Scientist: The target is a DUF4406 domain-containing protein from Bacteroidota: MGTQQKPVKVYIAGKVTGLPIHETTLKFGDAQMKLKAAGFEPINPLQVVNDWHCTWPQAMRKCIAALMTVDAVYVLPCSGNSKGASIEMHLCASLGIPLFATLKGLKDEFKPR

The starting minibinder, 74 residues long, is: SFEEFFSEMYKMVLNGDSDEALRILSKVFGSGHGEIFLKLLKNLATLDIDDPEDKEEYKEIFEFLEDFAKFIMQ

How does it sit?

Colleague: Its third and fourth helices face the target. The third runs from the target's Met89 and His90 to the loop spanning Leu99 to Thr102. The fourth lays Phe64, Phe68 and Phe71 along the target's Val75 to Lys83 stretch, while its Asp54 forms a salt bridge with the target's Lys104. All structures and binding effects here are computed, not measured.

Scientist: That design is our reference. Its Leu40 grazes the target's Val75 and Ala101. Any binding penalty from L40F?

Colleague: Yes, a large predicted penalty. No reliable pose emerges, perhaps because the ring needs more room than leucine leaves.

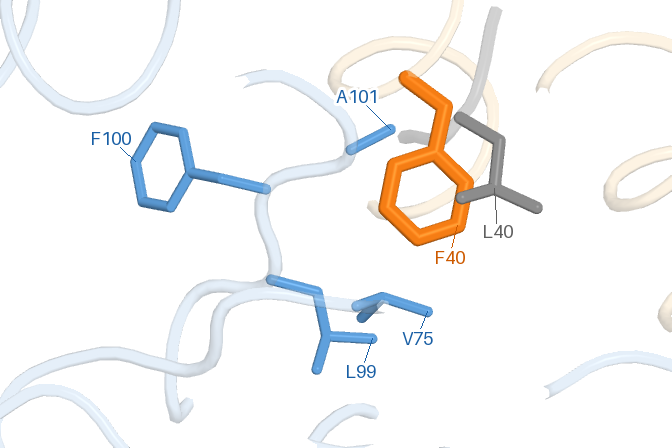
L40F beside the target's Val75 and Ala101, with the old side chain gray, the new one orange and target residues blue. In every panel, a dashed line is a polar contact in that particular model; the description keeps to bonds found in a majority of the models.

Scientist: The binder's Glu57 rests on the target's Thr102, and its Asp67 on Gly80. Does E57T with D67N favour binding or disfavour it?

Colleague: The prediction strongly disfavours it, leaving the pose uncertain. Both mutations remove a negative charge, but their effects can't be separated.

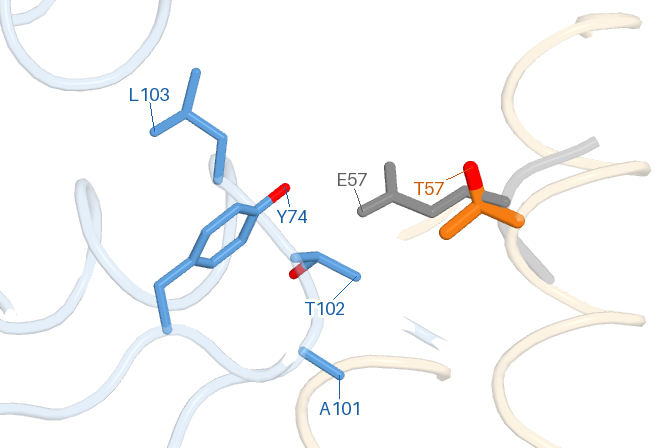
E57T near the target's Ala101 and Thr102.

Scientist: The binder's Phe64 nestles among the target's Val75, Pro77, Ser79, Gly80 and Met89. True or false: F64L would boost affinity.

Colleague: False; predicted affinity drops sharply, with no dependable pose. Leucine probably can't cover this patch as a broad, flat ring does.

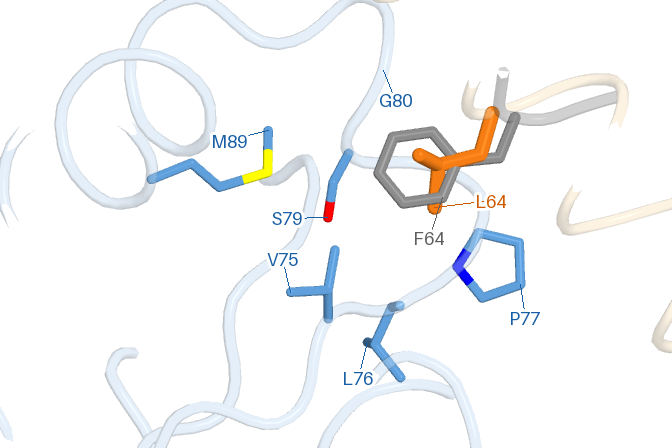
F64L amid the target's Val75, Pro77, Gly80 and Met89.

Scientist: The binder's Asn43 touches the target's Phe100 and hydrogen-bonds to Ala101 and Thr102, while its Ile61 contacts Ala101. Does N43M with I61W compromise binding?

Colleague: Yes, severely, in the prediction, and the pose is unresolved. Methionine can't replace asparagine's hydrogen bonding, and tryptophan adds bulk; either could be responsible.

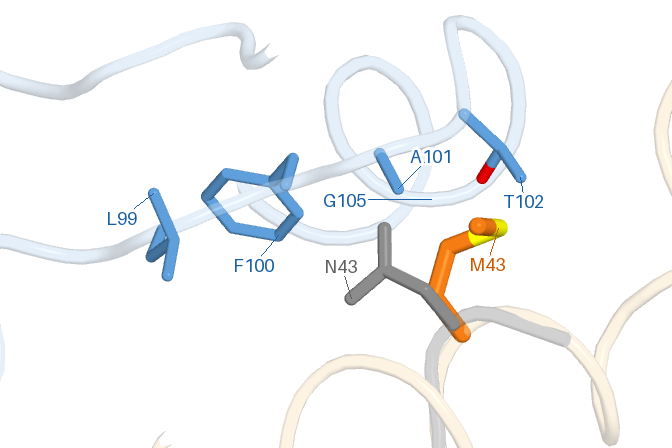
N43M, overlaid on the earlier design's pose, by the target's Ala101 and Thr102.

Scientist: The binder's Gly32 scarcely reaches the target's His90 and Ala93. Any penalty from G32L?

Colleague: Yes, a heavy one is predicted. This mutant has no convincing pose, so there are no contacts to explain why.

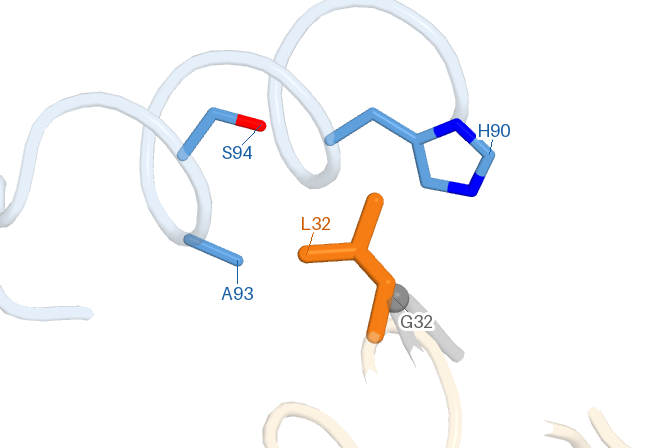
G32L facing the target's His90, Ala93 and Ser94.

Scientist: Met9, in the binder's first helix, has no lasting target contact. Does M9R favour binding or disfavour it?

Colleague: It strongly disfavours predicted binding, and no clear pose remains. The interface doesn't explain that; possibly a charge here disturbs the binder's own fold.

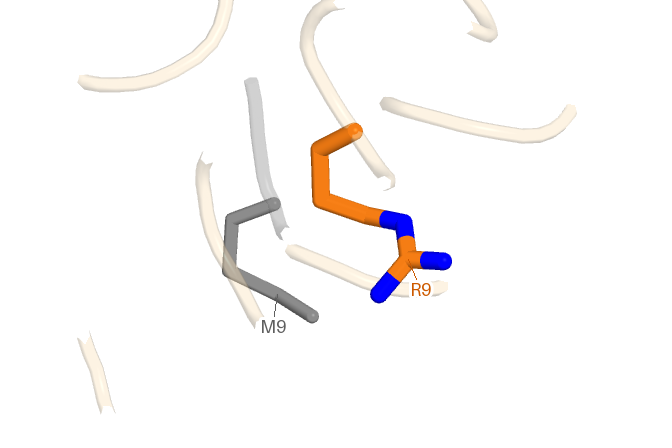
M9R, with no target residue close enough to draw.

Scientist: The binder's His33 lies against the target's His90 and hydrogen-bonds to it, and its Asp48 brushes Lys104. True or false: H33K with D48E would boost affinity.

Colleague: False; computed affinity falls steeply, without a trustworthy pose. Losing the histidine pairing is a plausible cause, though D48E may contribute.

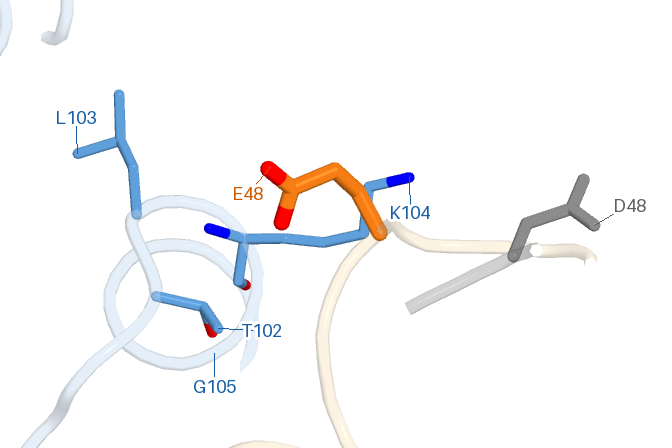
D48E, overlaid on the earlier design's pose, near the target's Lys104.

Scientist: Like Gly32, the binder's Glu35 only skims the target's Ala93. Does G32L with E35I compromise binding?

Colleague: No, it's a large predicted improvement, and this mutant becomes the reference. Leu32 settles against the target's His90 and Ala93, and Ile35 against Ala93, although the binder's Thr46 leaves Gly105. The pair probably forms a nonpolar cover over the target's helix. Since G32L alone fares badly, E35I matters here, but it might act by itself or together with the leucine.

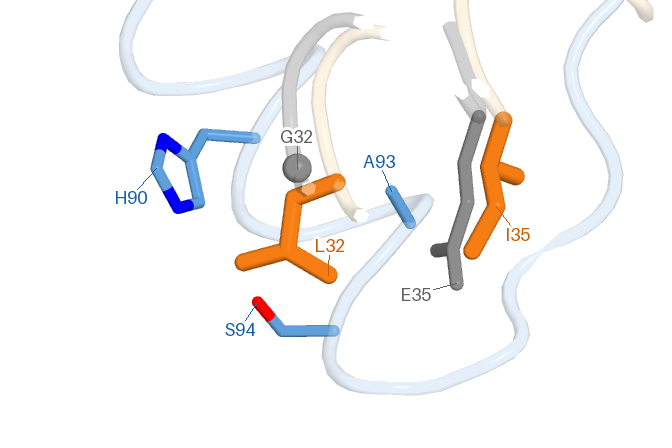
G32L and E35I opposite the target's His90, Ala93 and Ser94.

Scientist: In this reference, Lys39 lightly touches the target's Leu99, and Phe62 makes no consistent contact. Any penalty from K39S with F62M?

Colleague: None predicted, and no bonus either, so the reference stays. Ser39 still grazes Leu99, Met62 stays off the target, and Thr46 regains Gly105. Both positions seem to have some latitude.

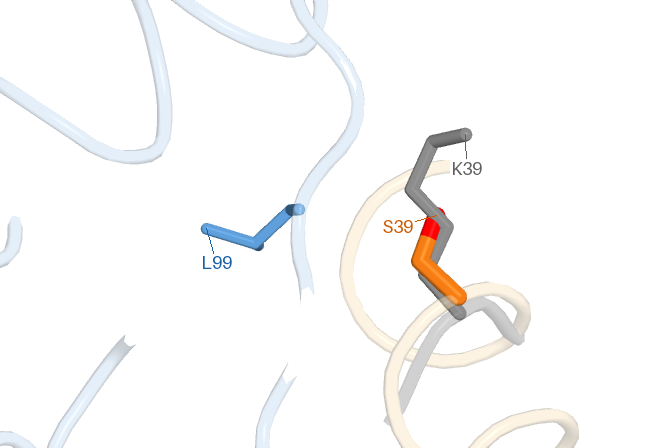
K39S next to the target's Leu99.

Scientist: The binder's Asn43 still touches the target's Phe100 and hydrogen-bonds to Ala101 and Thr102. Does N43S favour binding or disfavour it?

Colleague: The prediction favours it, so it joins G32L and E35I in the reference. Ser43 hydrogen-bonds to Ala101's backbone, uses its own backbone to bond with Thr102, and sits against both. The Phe100 contact goes, while Thr46 meets Gly105 again. A shorter polar side chain may fit this loop more snugly.

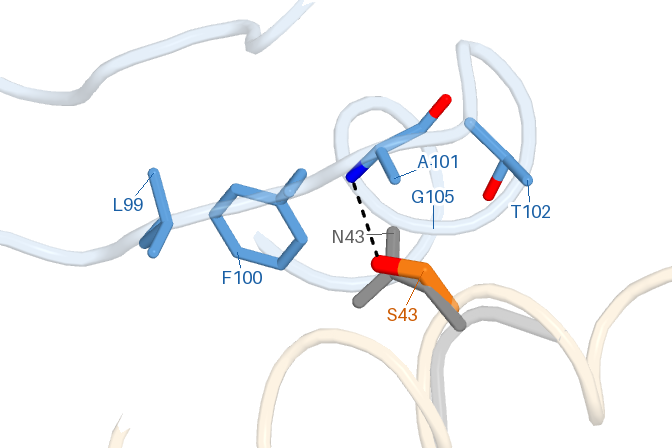
N43S along the target's Phe100, Ala101 and Thr102.

Scientist: The binder's Leu32 now covers the target's His90, Ala93 and Ser94, and its Leu47 leans on Thr102. True or false: L32S with L47T would boost affinity.

Colleague: False; expected affinity goes far down. Both smaller residues retain only glancing contact, and Ser43 loses its backbone bond to Thr102, though Glu57 gains contact there. Reduced nonpolar packing is the likely cost, at either site or both.

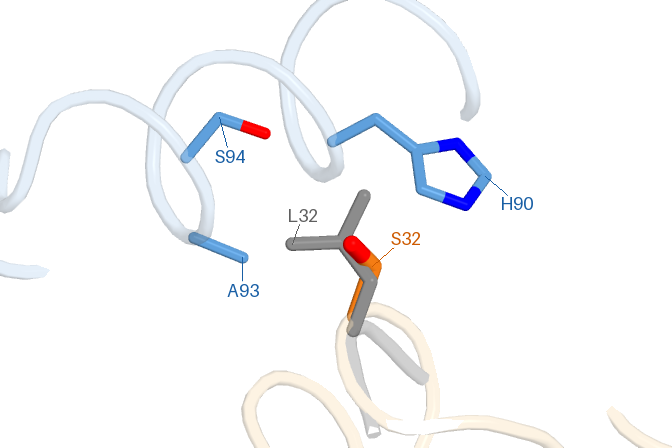
L32S by the target's His90, Ala93 and Ser94.

Scientist: The binder's Leu44 only just reaches the target's Thr102. Does L44F compromise binding?

Colleague: Yes, it's predicted to compromise it badly. Phe44 has no stable target contact, while the binder's Thr46 and Asp54 press against Lys104, and Thr46 hydrogen-bonds to Gly105's backbone. Those gains don't explain the drop; the ring may disrupt the binder's own packing.

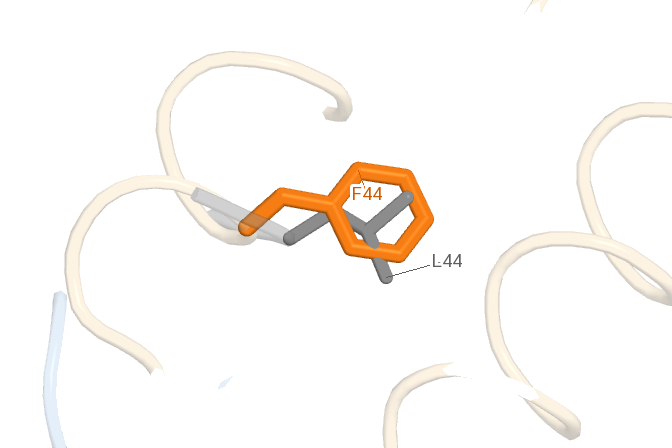
L44F, with no target residue near enough to show.

Scientist: The binder's Ile36 contacts the target's Met89, His90 and Ala93, and Phe64 occupies its patch around Pro77. Any penalty from I36L with F64I?

Colleague: Yes, a large computed penalty, with no credible pose. As with F64L, the ring is gone, which may suffice, but I36L could also hurt.

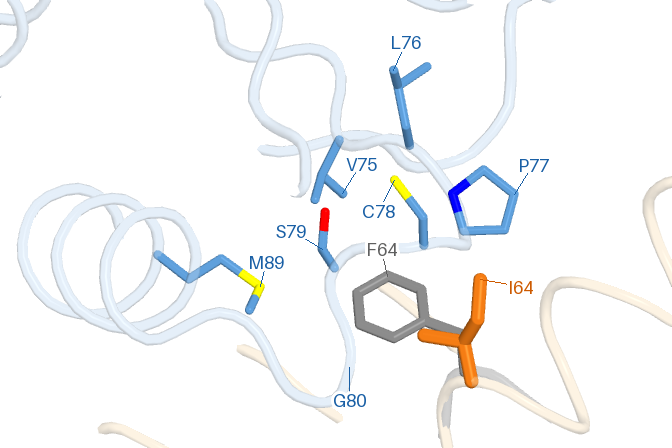
F64I, overlaid on the earlier design's pose, among the target's Val75, Pro77 and Met89.

Scientist: Phe64's contacts include the target's Ser79, Gly80 and Met89. Does F64Y favour binding or disfavour it?

Colleague: The prediction disfavours it heavily. Tyr64 keeps Val75 and Pro77 and adds Cys78, but loses the rest. The binder's Glu60 leaves Pro77, and Asp67 and Phe68 leave Gly80, though Thr46 gains Lys104. The hydroxyl may be hard to accommodate, shifting the fourth helix.

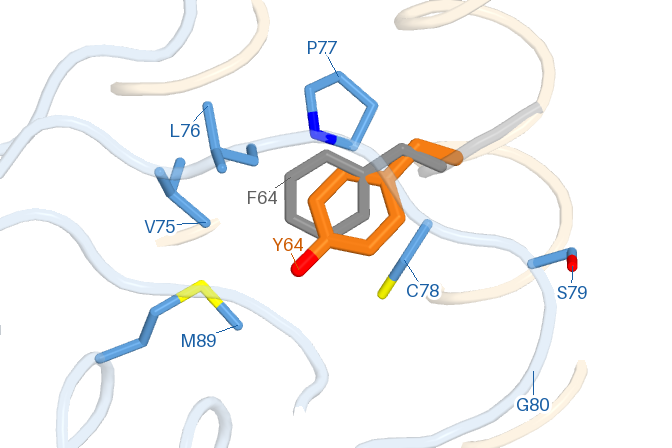
F64Y near the target's Val75, Pro77 and Cys78.

Scientist: The binder's Thr46 hydrogen-bonds to the target's Thr102 and touches Gly105, while Ile36 sits on Met89, His90 and Ala93. True or false: I36L with T46I would boost affinity.

Colleague: False; modelled affinity plunges and the pose becomes unreliable. Isoleucine lacks threonine's hydroxyl, and leucine branches differently from isoleucine. I36L has now appeared in two poor mutants, but never alone, so its share is unknown.

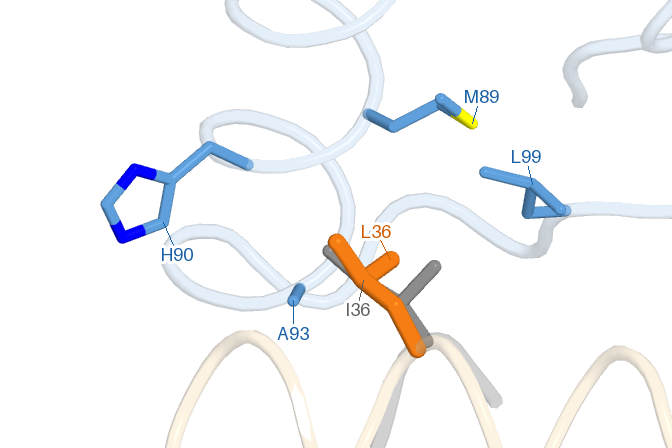
I36L facing the target's Met89, His90 and Ala93.

Scientist: The binder's Phe71 rests against the target's Asn81. Does F71Q compromise binding?

Colleague: Yes, greatly, as predicted binding goes. Gln71 merely brushes Gly80 and Asn81, and the binder's Phe68 loses Gly80. Even against this polar loop, a ring seems useful, perhaps by steadying its neighbour.

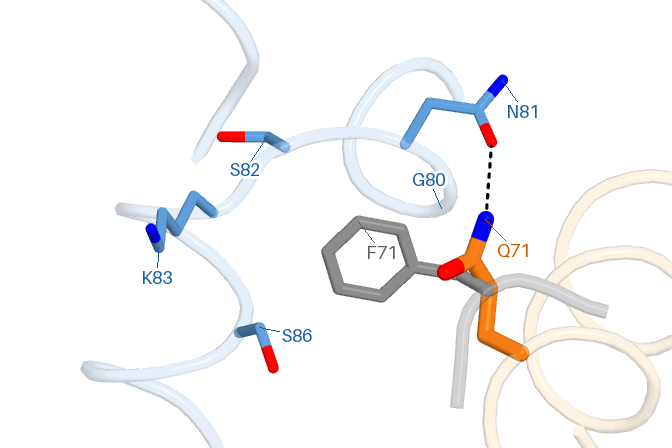
F71Q beside the target's Gly80 and Asn81.

Scientist: Back to the binder's Phe64, between the target's Val75, Pro77, Ser79, Gly80 and Met89. Any penalty from F64W?

Colleague: Yes, a clear predicted penalty, though milder than tyrosine's. Trp64 keeps Val75, Pro77 and Met89 and adds Cys78, but gives up Ser79 and Gly80. The binder's Asp67 also loses Gly80, while Thr46 gains Lys104. The site appears to suit phenylalanine's size and shape best.

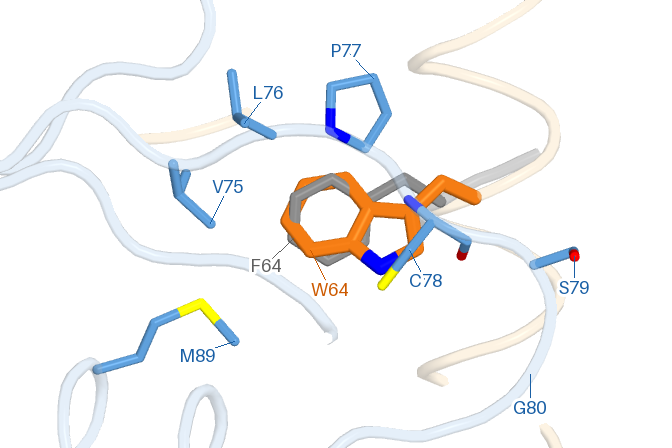
F64W among the target's Val75, Pro77, Cys78 and Met89.

Scientist: Which design comes out best overall?

Colleague: The one carrying G32L, E35I and N43S, with a confidently modelled interface and far better predicted binding than the start: SFEEFFSEMYKMVLNGDSDEALRILSKVFGSLHGIIFLKLLKSLATLDIDDPEDKEEYKEIFEFLEDFAKFIMQ

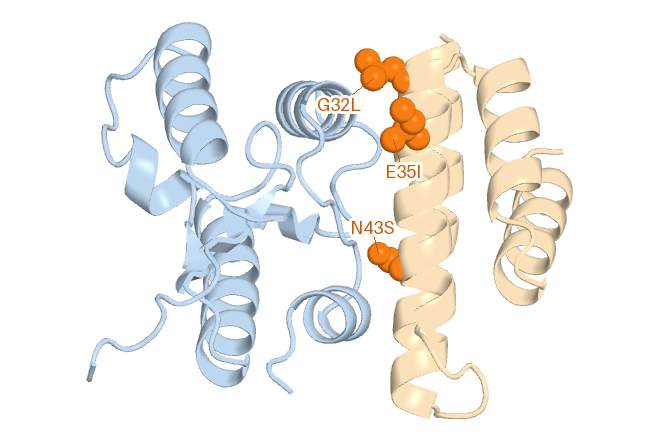
The final complex, with the target pale blue, the binder pale orange and side chains that differ from the start as orange spheres.

Scientist: So what does this target want from a binder?

Colleague: The predictions favour nonpolar cover over the target's Met89 to Ser94, supplied by the binder's Leu32 and Ile35 together, beside Ile36 and the hydrogen-bonding His33. At the target's Ala101 and Thr102, they favour a small polar residue, Ser43. Along the target's Val75 to Asn81, they favour phenylalanine at binder position 64, over leucine, tyrosine or tryptophan, and at 71, over glutamine, with Phe68 packed between.

The binder's Thr46 hydrogen bond and Asp54 salt bridge also persist, although neither is tested alone. Binder positions 39 and 62 look tolerant. The predictions argue against phenylalanine at 40 or 44, arginine at 9, and leucine at 32 while Glu35 remains.